# Side-chain swaps in a minibinder against a gamma-butyrobetaine hydroxylase-like domain

The target was the gamma-butyrobetaine hydroxylase-like N-terminal domain-containing protein from Verrucomicrobiota, possibly just one domain of it.

Target sequence: MQPPVDIQLIGPFLAVRWADGREDVFPGEFLRESSPSAENMGEKDILGNTYGGDGPRQFPGVGVVGFHPVGNYALSLVFSDGHSSGIYSWSYLRSLGDSLPKAS

Starting binder sequence: SHEARLTAIMAGNEPAEEKYDRMLAWLRDVRADLGPRAGSSSRAAIELRKYEKVAEARRRYVERRRRLAQQ

The two are predicted to dock like this:
Amino acid sequence: MQPPVDIQLIGPFLAVRWADGREDVFPGEFLRESSPSAENMGEKDILGNTYGGDGPRQFPGVGVVGFHPVGNYALSLVFSDGHSSGIYSWSYLRSLGDSLPKAS
Amino acid sequence: SHEARLTAIMAGNEPAEEKYDRMLAWLRDVRADLGPRAGSSSRAAIELRKYEKVAEARRRYVERRRRLAQQ
């Protein structure tokens, strides 16, 4: 997955413009509940059981307050609740954008 | 100014839903004020179009939550 050509914050929202011209805008709440960190998603054992994930699935009022590239493959996000351990690959961010319903 | 009002909305300690509702009112007020100039390169028009994208992103997220809650 190619890196985005632009990344910015619009208030608590993350806006990403991709090389193909598509733009995805993400609410901080959505990114926070989708955080791929072990603290948020937990870990799976060989039987597929999840351990160690954070309890709440909703994070009302949480916004993105910062971001930092990680290598050439991902973005680290900093959230207003202090969470900063999620690393979002470009392909994962793209898939999150795909999961948001299009306007009807 | 429109920019000062938006800054105050985003900086406040209100719950997210109230901030979002005030942002929607702000969008309607700015679009009405600009009229045909909403497509221009003025700073107000650029900010308007940025926050219209934010409003659309919020609508999509709310709709996704609704669909998941039906499962």

All structures and binding effects here were predicted by a model rather than measured, so experiments could tell a different story.

## Design 1: A57W

Putting A57W into the binder gave a large predicted loss of binding relative to the starting sequence, which was the first reference (the best design so far). A57, on the binder's helix 3, had rested against target F13 and V25, both on strands. With tryptophan there, the model found no reliable placement for the binder. Alanine lets a helix lie very close to a sheet, so the likely problem was a lack of room for the indole ring. The swap was dropped.

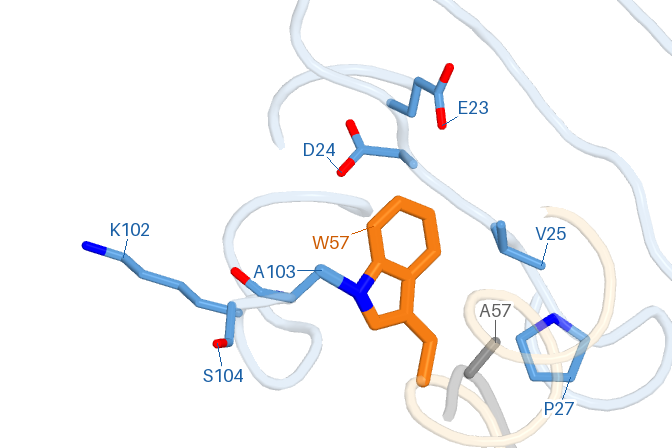
A57W near target V25, P27 and A103, with the old side chain in gray, the new one in orange and target residues in blue. In every panel, a dashed line is a polar contact in that particular model; the text follows the consensus of the predictions, so the two can differ.

## Design 2: V54A/E63Q

Against the reference, V54A/E63Q was predicted to lose on binding. On helix 3, binder V54 had touched target I10 and F13, whereas alanine reached only F13. Binder E63 had leaned on target P101, and glutamine made no lasting contact.

Elsewhere, binder A16, M23 and Y51 picked up target P60, F13 and G11, respectively, while binder A57 came off F13 and binder Y61 stopped packing against target E29 and E33. Trimming the valine may have unsettled the helix, though the two swaps could not be separated. Neither was kept.

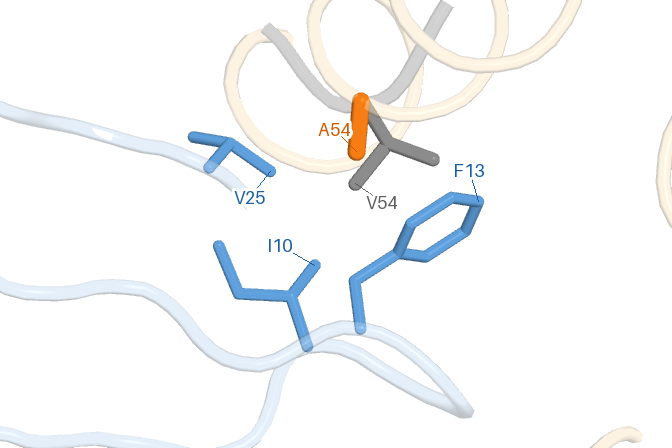
Binder swap V54A with target I10, F13 and V25.

## Design 3: E63D/R64K

E63D/R64K, compared with the reference, produced much looser predicted binding. Both original helix 3 residues had lain against target P101, and R64 had also reached target F30. The variant could not be docked with confidence. Both charges were preserved, which pointed to shape or reach as the cause: aspartate is shorter than glutamate, and lysine lacks arginine's flat guanidinium group. Either swap could have been responsible, and the reference stood.

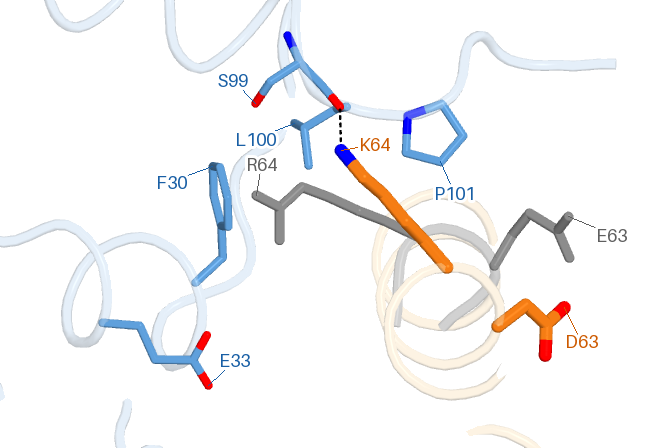
Binder swaps E63D/R64K beside target F30, E33, L100 and P101.

## Design 4: A16S

The A16S variant probably bound about as strongly as the reference, going by the prediction. Binder A16, on helix 2, had only grazed target E29 and G61, and serine added a hydrogen bond to E29. An exposed hydrogen bond often gains little because both partners give up bonds to water, which may explain the tie. Alanine stayed.

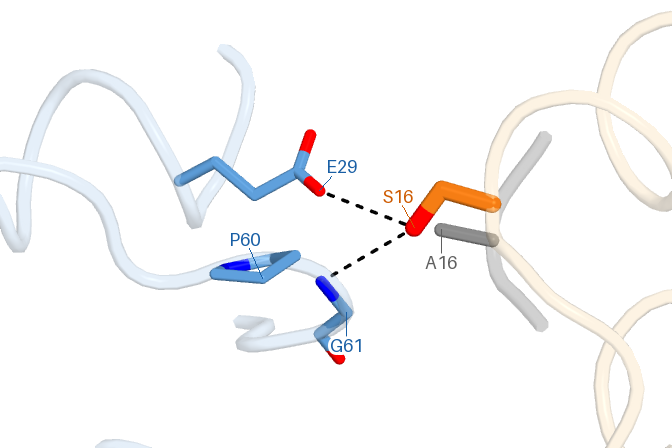
Binder swap A16S with target E29, P60 and G61.

## Design 5: R64V

Giving the binder R64V resulted in a large computed loss of binding. Arginine had stretched from helix 3 to target F30 and P101, but with valine no convincing complex emerged. Valine is short, branches next to the backbone and suits helices less well, so it plausibly could not cover the same surface despite being hydrophobic. It was not carried forward.

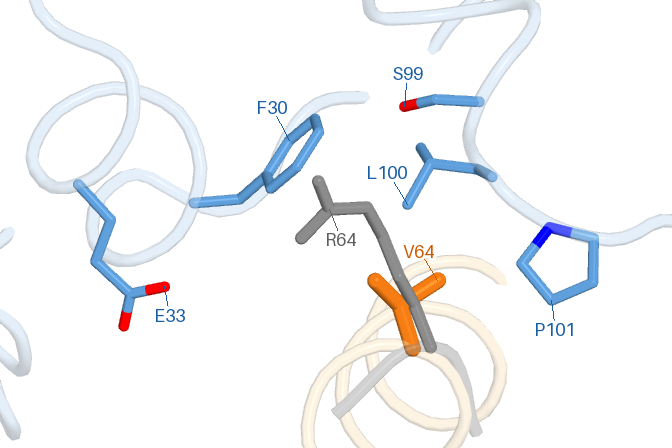
Binder swap R64V near target F30, L100 and P101.

## Design 6: M10Y/K50H

Set against the reference, M10Y/K50H lost heavily on predicted binding. Binder M10, on helix 1, had brushed target P12, and binder K50, on helix 3, had rested on target I10. The variant's position on the target was too uncertain to assign new contacts. Both swaps replaced flexible chains with rigid rings that may have been harder to accommodate, but neither could be blamed alone. Both were discarded.

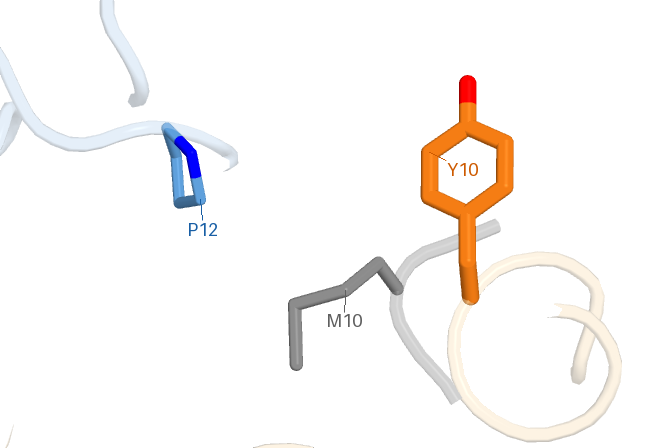
Binder swap M10Y near target P12, with the variant laid onto the earlier design's pose.

## Design 7: R64Y

R64Y produced tighter modelled binding than the reference. The tyrosine on helix 3 kept arginine's contacts with target F30 and P101 and added target L100. Binder R65 also gained a salt bridge to target E33 and packing against target Q58, while binder Y20 met target F13.

A phenylalanine, a leucine and a proline make a good surface for a large, flat side chain, which neither valine nor lysine had offered. The benefit could have come from that fit, from the new contacts elsewhere, or from both. This design became the reference.

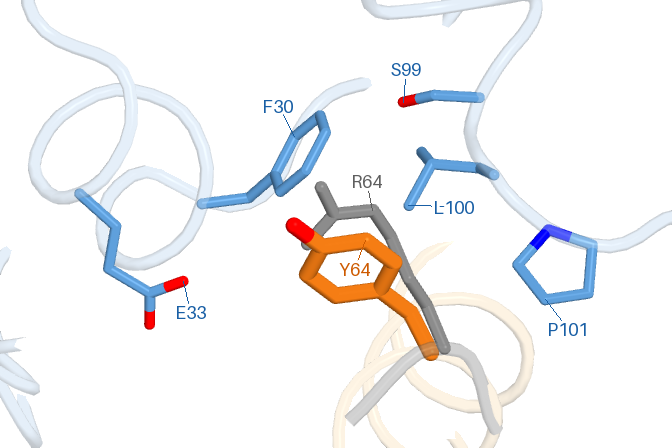
Binder swap R64Y with target F30, E33, L100 and P101.

## Design 8: K50A

The K50A variant was predicted to bind more strongly than the R64Y reference. Lysine on helix 3 had lain against target I10, which alanine hardly reached. The gains appeared on helix 1, where binder E3 packed against target G11 and hydrogen-bonded to its backbone, and binder L6 met target P12. In exchange, binder Y20 left target F13, and binder Y51 lost a hydrogen bond to the G11 backbone.

Removing the long side chain may have let helix 1 settle onto this target loop. K50A joined R64Y in the reference.

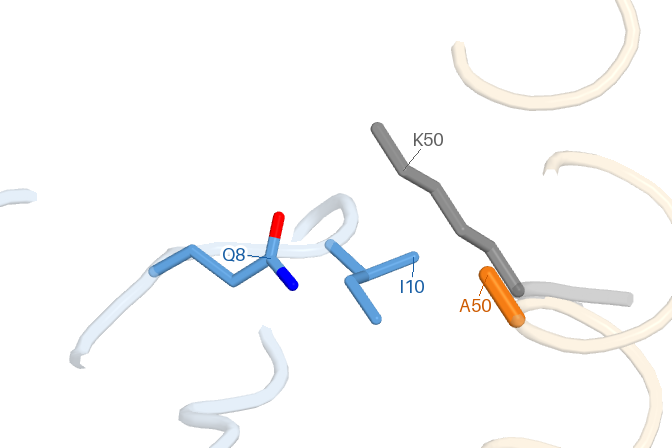
Binder swap K50A beside target Q8 and I10.

## Design 9: K19R/L68K

Adding K19R/L68K to the binder brought a large loss of predicted binding. At binder position 19, on helix 2, arginine preserved lysine's salt bridge to target E29. On helix 3, binder L68 had touched target P56, whereas lysine found no stable partner. Binder E3 also lost its packing and hydrogen bond with target G11. Giving up a hydrophobic contact was a plausible cost, but the bulkier arginine could have contributed too. The reference was unchanged.

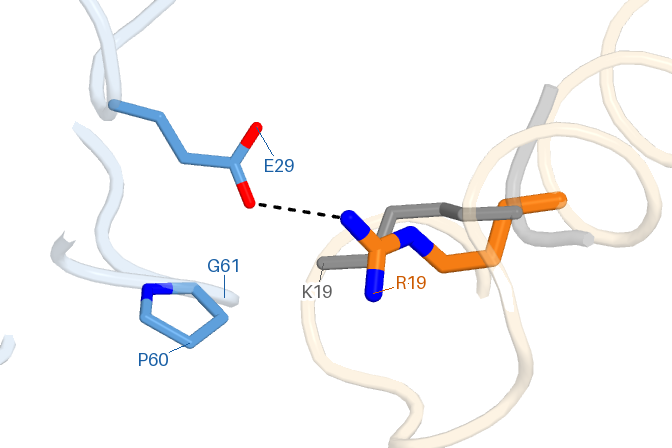
Binder swap K19R with target E29, P60 and G61.

## Design 10: N13S/Y61K

Against the reference, N13S/Y61K was expected to lose on binding by a wide margin. Binder N13, in a loop, had only skimmed target P60 and G61. Binder Y61, on helix 3, had nestled among target P27, E29, F30 and E33 and hydrogen-bonded to E33. The variant yielded no trustworthy binding mode.

Losing the tyrosine seemed the likelier cause, since lysine could complement the glutamates but could not replace a ring against proline and phenylalanine. Y61K was not tested alone, however, and both swaps were dropped.

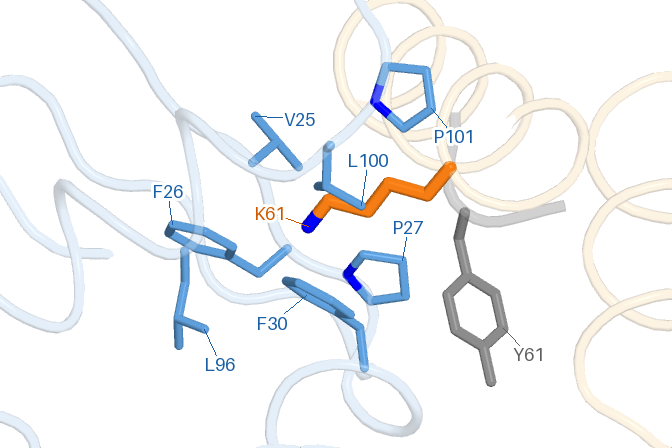
Binder swap Y61K near target P27, F30 and L100, with the variant laid onto the earlier design's pose.

## Design 11: A57V

Compared with the reference, A57V produced far looser computed binding. The alanine's contacts with target F13 and V25 gave way to a complex the model could not settle on. Valine is only modestly larger, yet it fared like tryptophan, suggesting that this point on helix 3 had room for little more than a methyl group. A57 was retained.

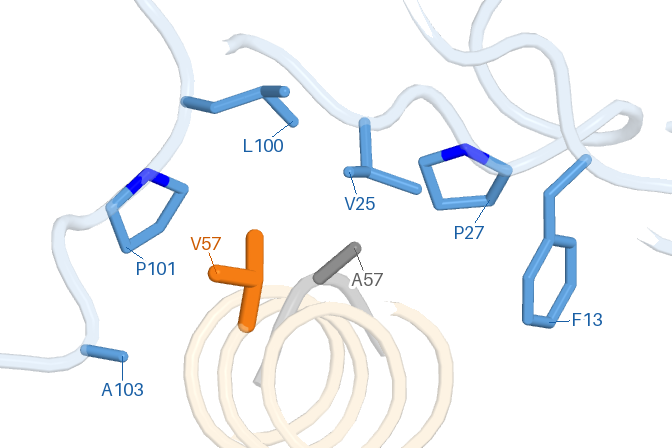
Binder swap A57V among target F13, V25, P27 and L100.

## Design 12: Y51L/E63M

The Y51L/E63M variant probably bound much less strongly than the reference, according to the model. On helix 3, binder Y51 had packed against target I10, which leucine scarcely touched, while methionine kept binder E63's contact with target P101. Helix 1 also lost contacts, with binder E3 leaving target G11 and binder L6 leaving target P12. The tyrosine may have supported this whole edge of the interface, although the paired swap left that unproven. Neither change was kept.

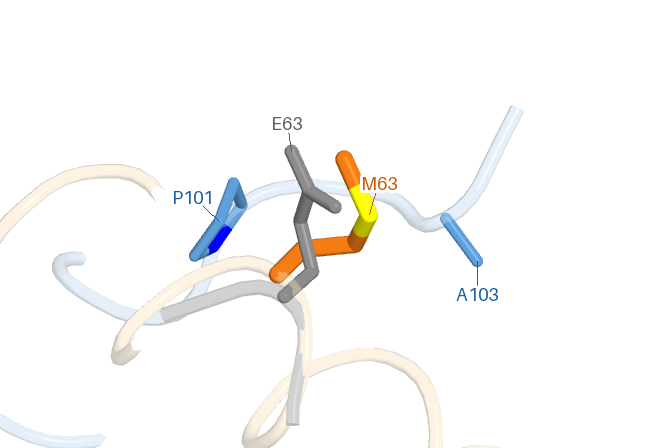
Binder swap E63M beside target P101 and A103.

## Design 13: M10A/R58Y

When the binder took on M10A/R58Y, the result was a predicted improvement in binding. Binder R58, on helix 3, had touched target F13 and formed a salt bridge with target E29. Tyrosine kept F13, added packing against target P27 and E29, and hydrogen-bonded to E29. On helix 1, binder M10 had by now been resting on target P12 and F13, whereas alanine only grazed these and target E29 and G61. Binder E3 lost its hydrogen bond to target G11.

Tyrosine seemed suited to this mixed surface, offering a ring to the nonpolar residues and a hydroxyl to the acid. The smaller residue at binder position 10 may have made room for it, so the credit belonged to the pair. Both entered the reference.

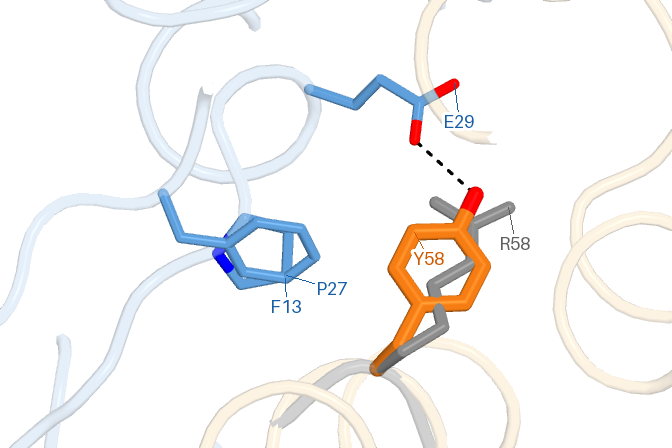
Binder swap R58Y with target F13, P27 and E29.

## Design 14: A11K/M23F

Against the new reference, A11K/M23F likely tied on modelled binding. Binder position 11, on helix 1, just brushed target G61 with either residue. On helix 2, phenylalanine lay against target F13 as methionine had. Binder E3 regained its hydrogen bond to the target G11 backbone, and binder L6 and A10 picked up target I10 and P12, respectively. The contacts did not explain why these additions brought no benefit. The reference stayed.

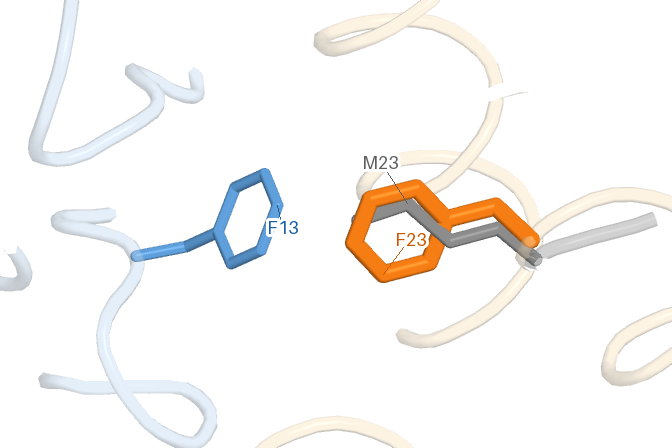
Binder swap M23F next to target F13.

## Design 15: Y64R/R67Q

Y64R/R67Q produced roughly equivalent predicted binding to the reference. The restored arginine on helix 3 touched target F30, L100 and P101, just as tyrosine had, while glutamine kept only a trace of binder R67's contact with P101.

Arginine had not packed against target L100 in the starting design. Its doing so here hinted that tyrosine's earlier advantage depended on the rest of the binder, though R67Q clouded the comparison. Y64 and R67 were kept.

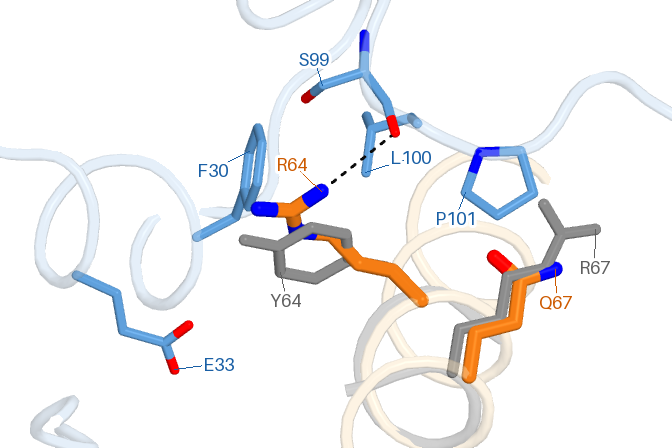
Binder swaps Y64R/R67Q near target F30, L100 and P101.

## Design 16: A11K

The variant with A11K alone was expected to bind about as strongly as the reference. Lysine, like alanine, made only glancing contact with target G61. This helix 1 position apparently lay too far out on the rim for the added length and charge to matter, and the swap was left out.

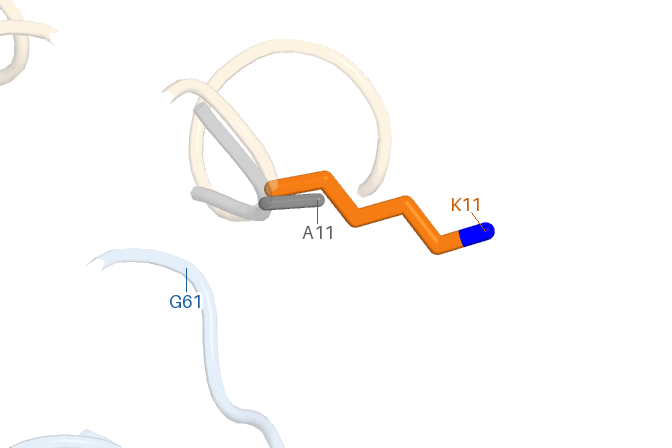
Binder swap A11K beside target G61.

## Design 17: V54I

Introducing V54I left predicted binding essentially unchanged. Isoleucine on helix 3 covered target I10 and F13, as valine had. Binder E3 recovered its hydrogen bond to the target G11 backbone, and binder A10 met target P12, without evident benefit. Valine probably already supplied the hydrophobic surface this spot could use, so it stayed.

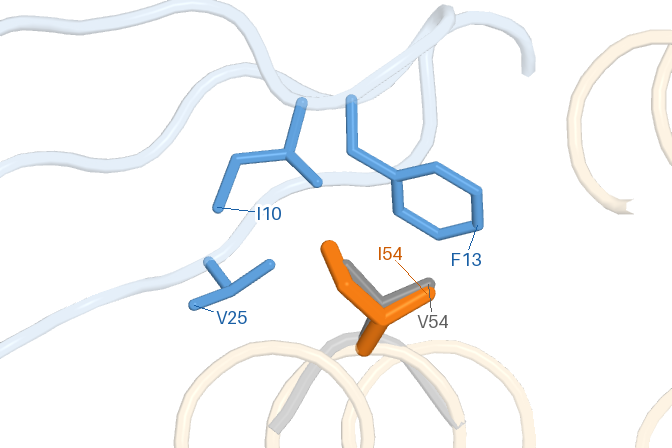
Binder swap V54I with target I10, F13 and V25.

## The final design: M10A/K50A/R58Y/R64Y

Design 13 was the best overall, with a confidently modelled interface and far better predicted binding than the start.

Final binder sequence: SHEARLTAIAAGNEPAEEKYDRMLAWLRDVRADLGPRAGSSSRAAIELRAYEKVAEAYRRYVEYRRRLAQQ

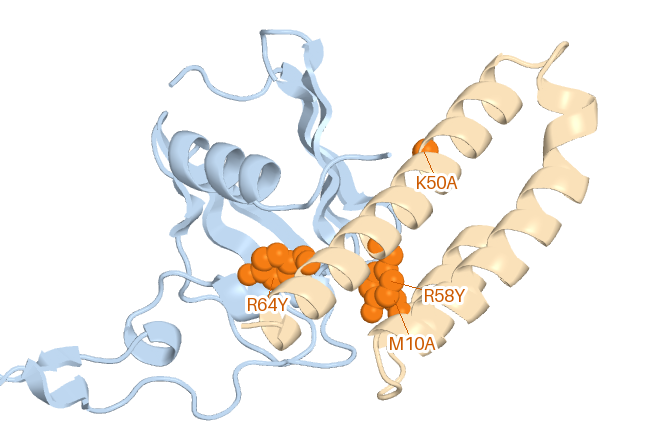
The whole final complex, with the target in pale blue, the binder in pale orange and the M10A/K50A/R58Y/R64Y side chains as orange spheres.

## What the predictions favored

The predictions favored an interface carried by binder helix 3. Facing target I10, F13 and V25, that meant alanine at binder position 57, valine or isoleucine at 54, and probably tyrosine at 51. Facing target P27, E29, F30 and E33, tyrosines at binder positions 58 and 61 combined ring packing with hydrogen bonds to the acids. Binder position 64 needed reach and a flat group across target F30, L100 and P101, supplied by tyrosine or, in the later background with R67Q, arginine.

Around this core, binder K19, K53 and R65 formed salt bridges with target E29, E23 and E33, respectively, and binder E3 and L6 lay on the target's G11–P12 loop. Alanine was favored at binder position 50 and, together with Y58, at 10.

The clearest things to avoid in the binder were added bulk at 57 and a short, branched residue at 64. Replacing Y51, Y61 or L68 also looked risky, as did E63D/R64K and M10Y/K50H, though all that evidence came from paired swaps. Extra hydrogen bonds at the rim did not reliably improve predicted binding.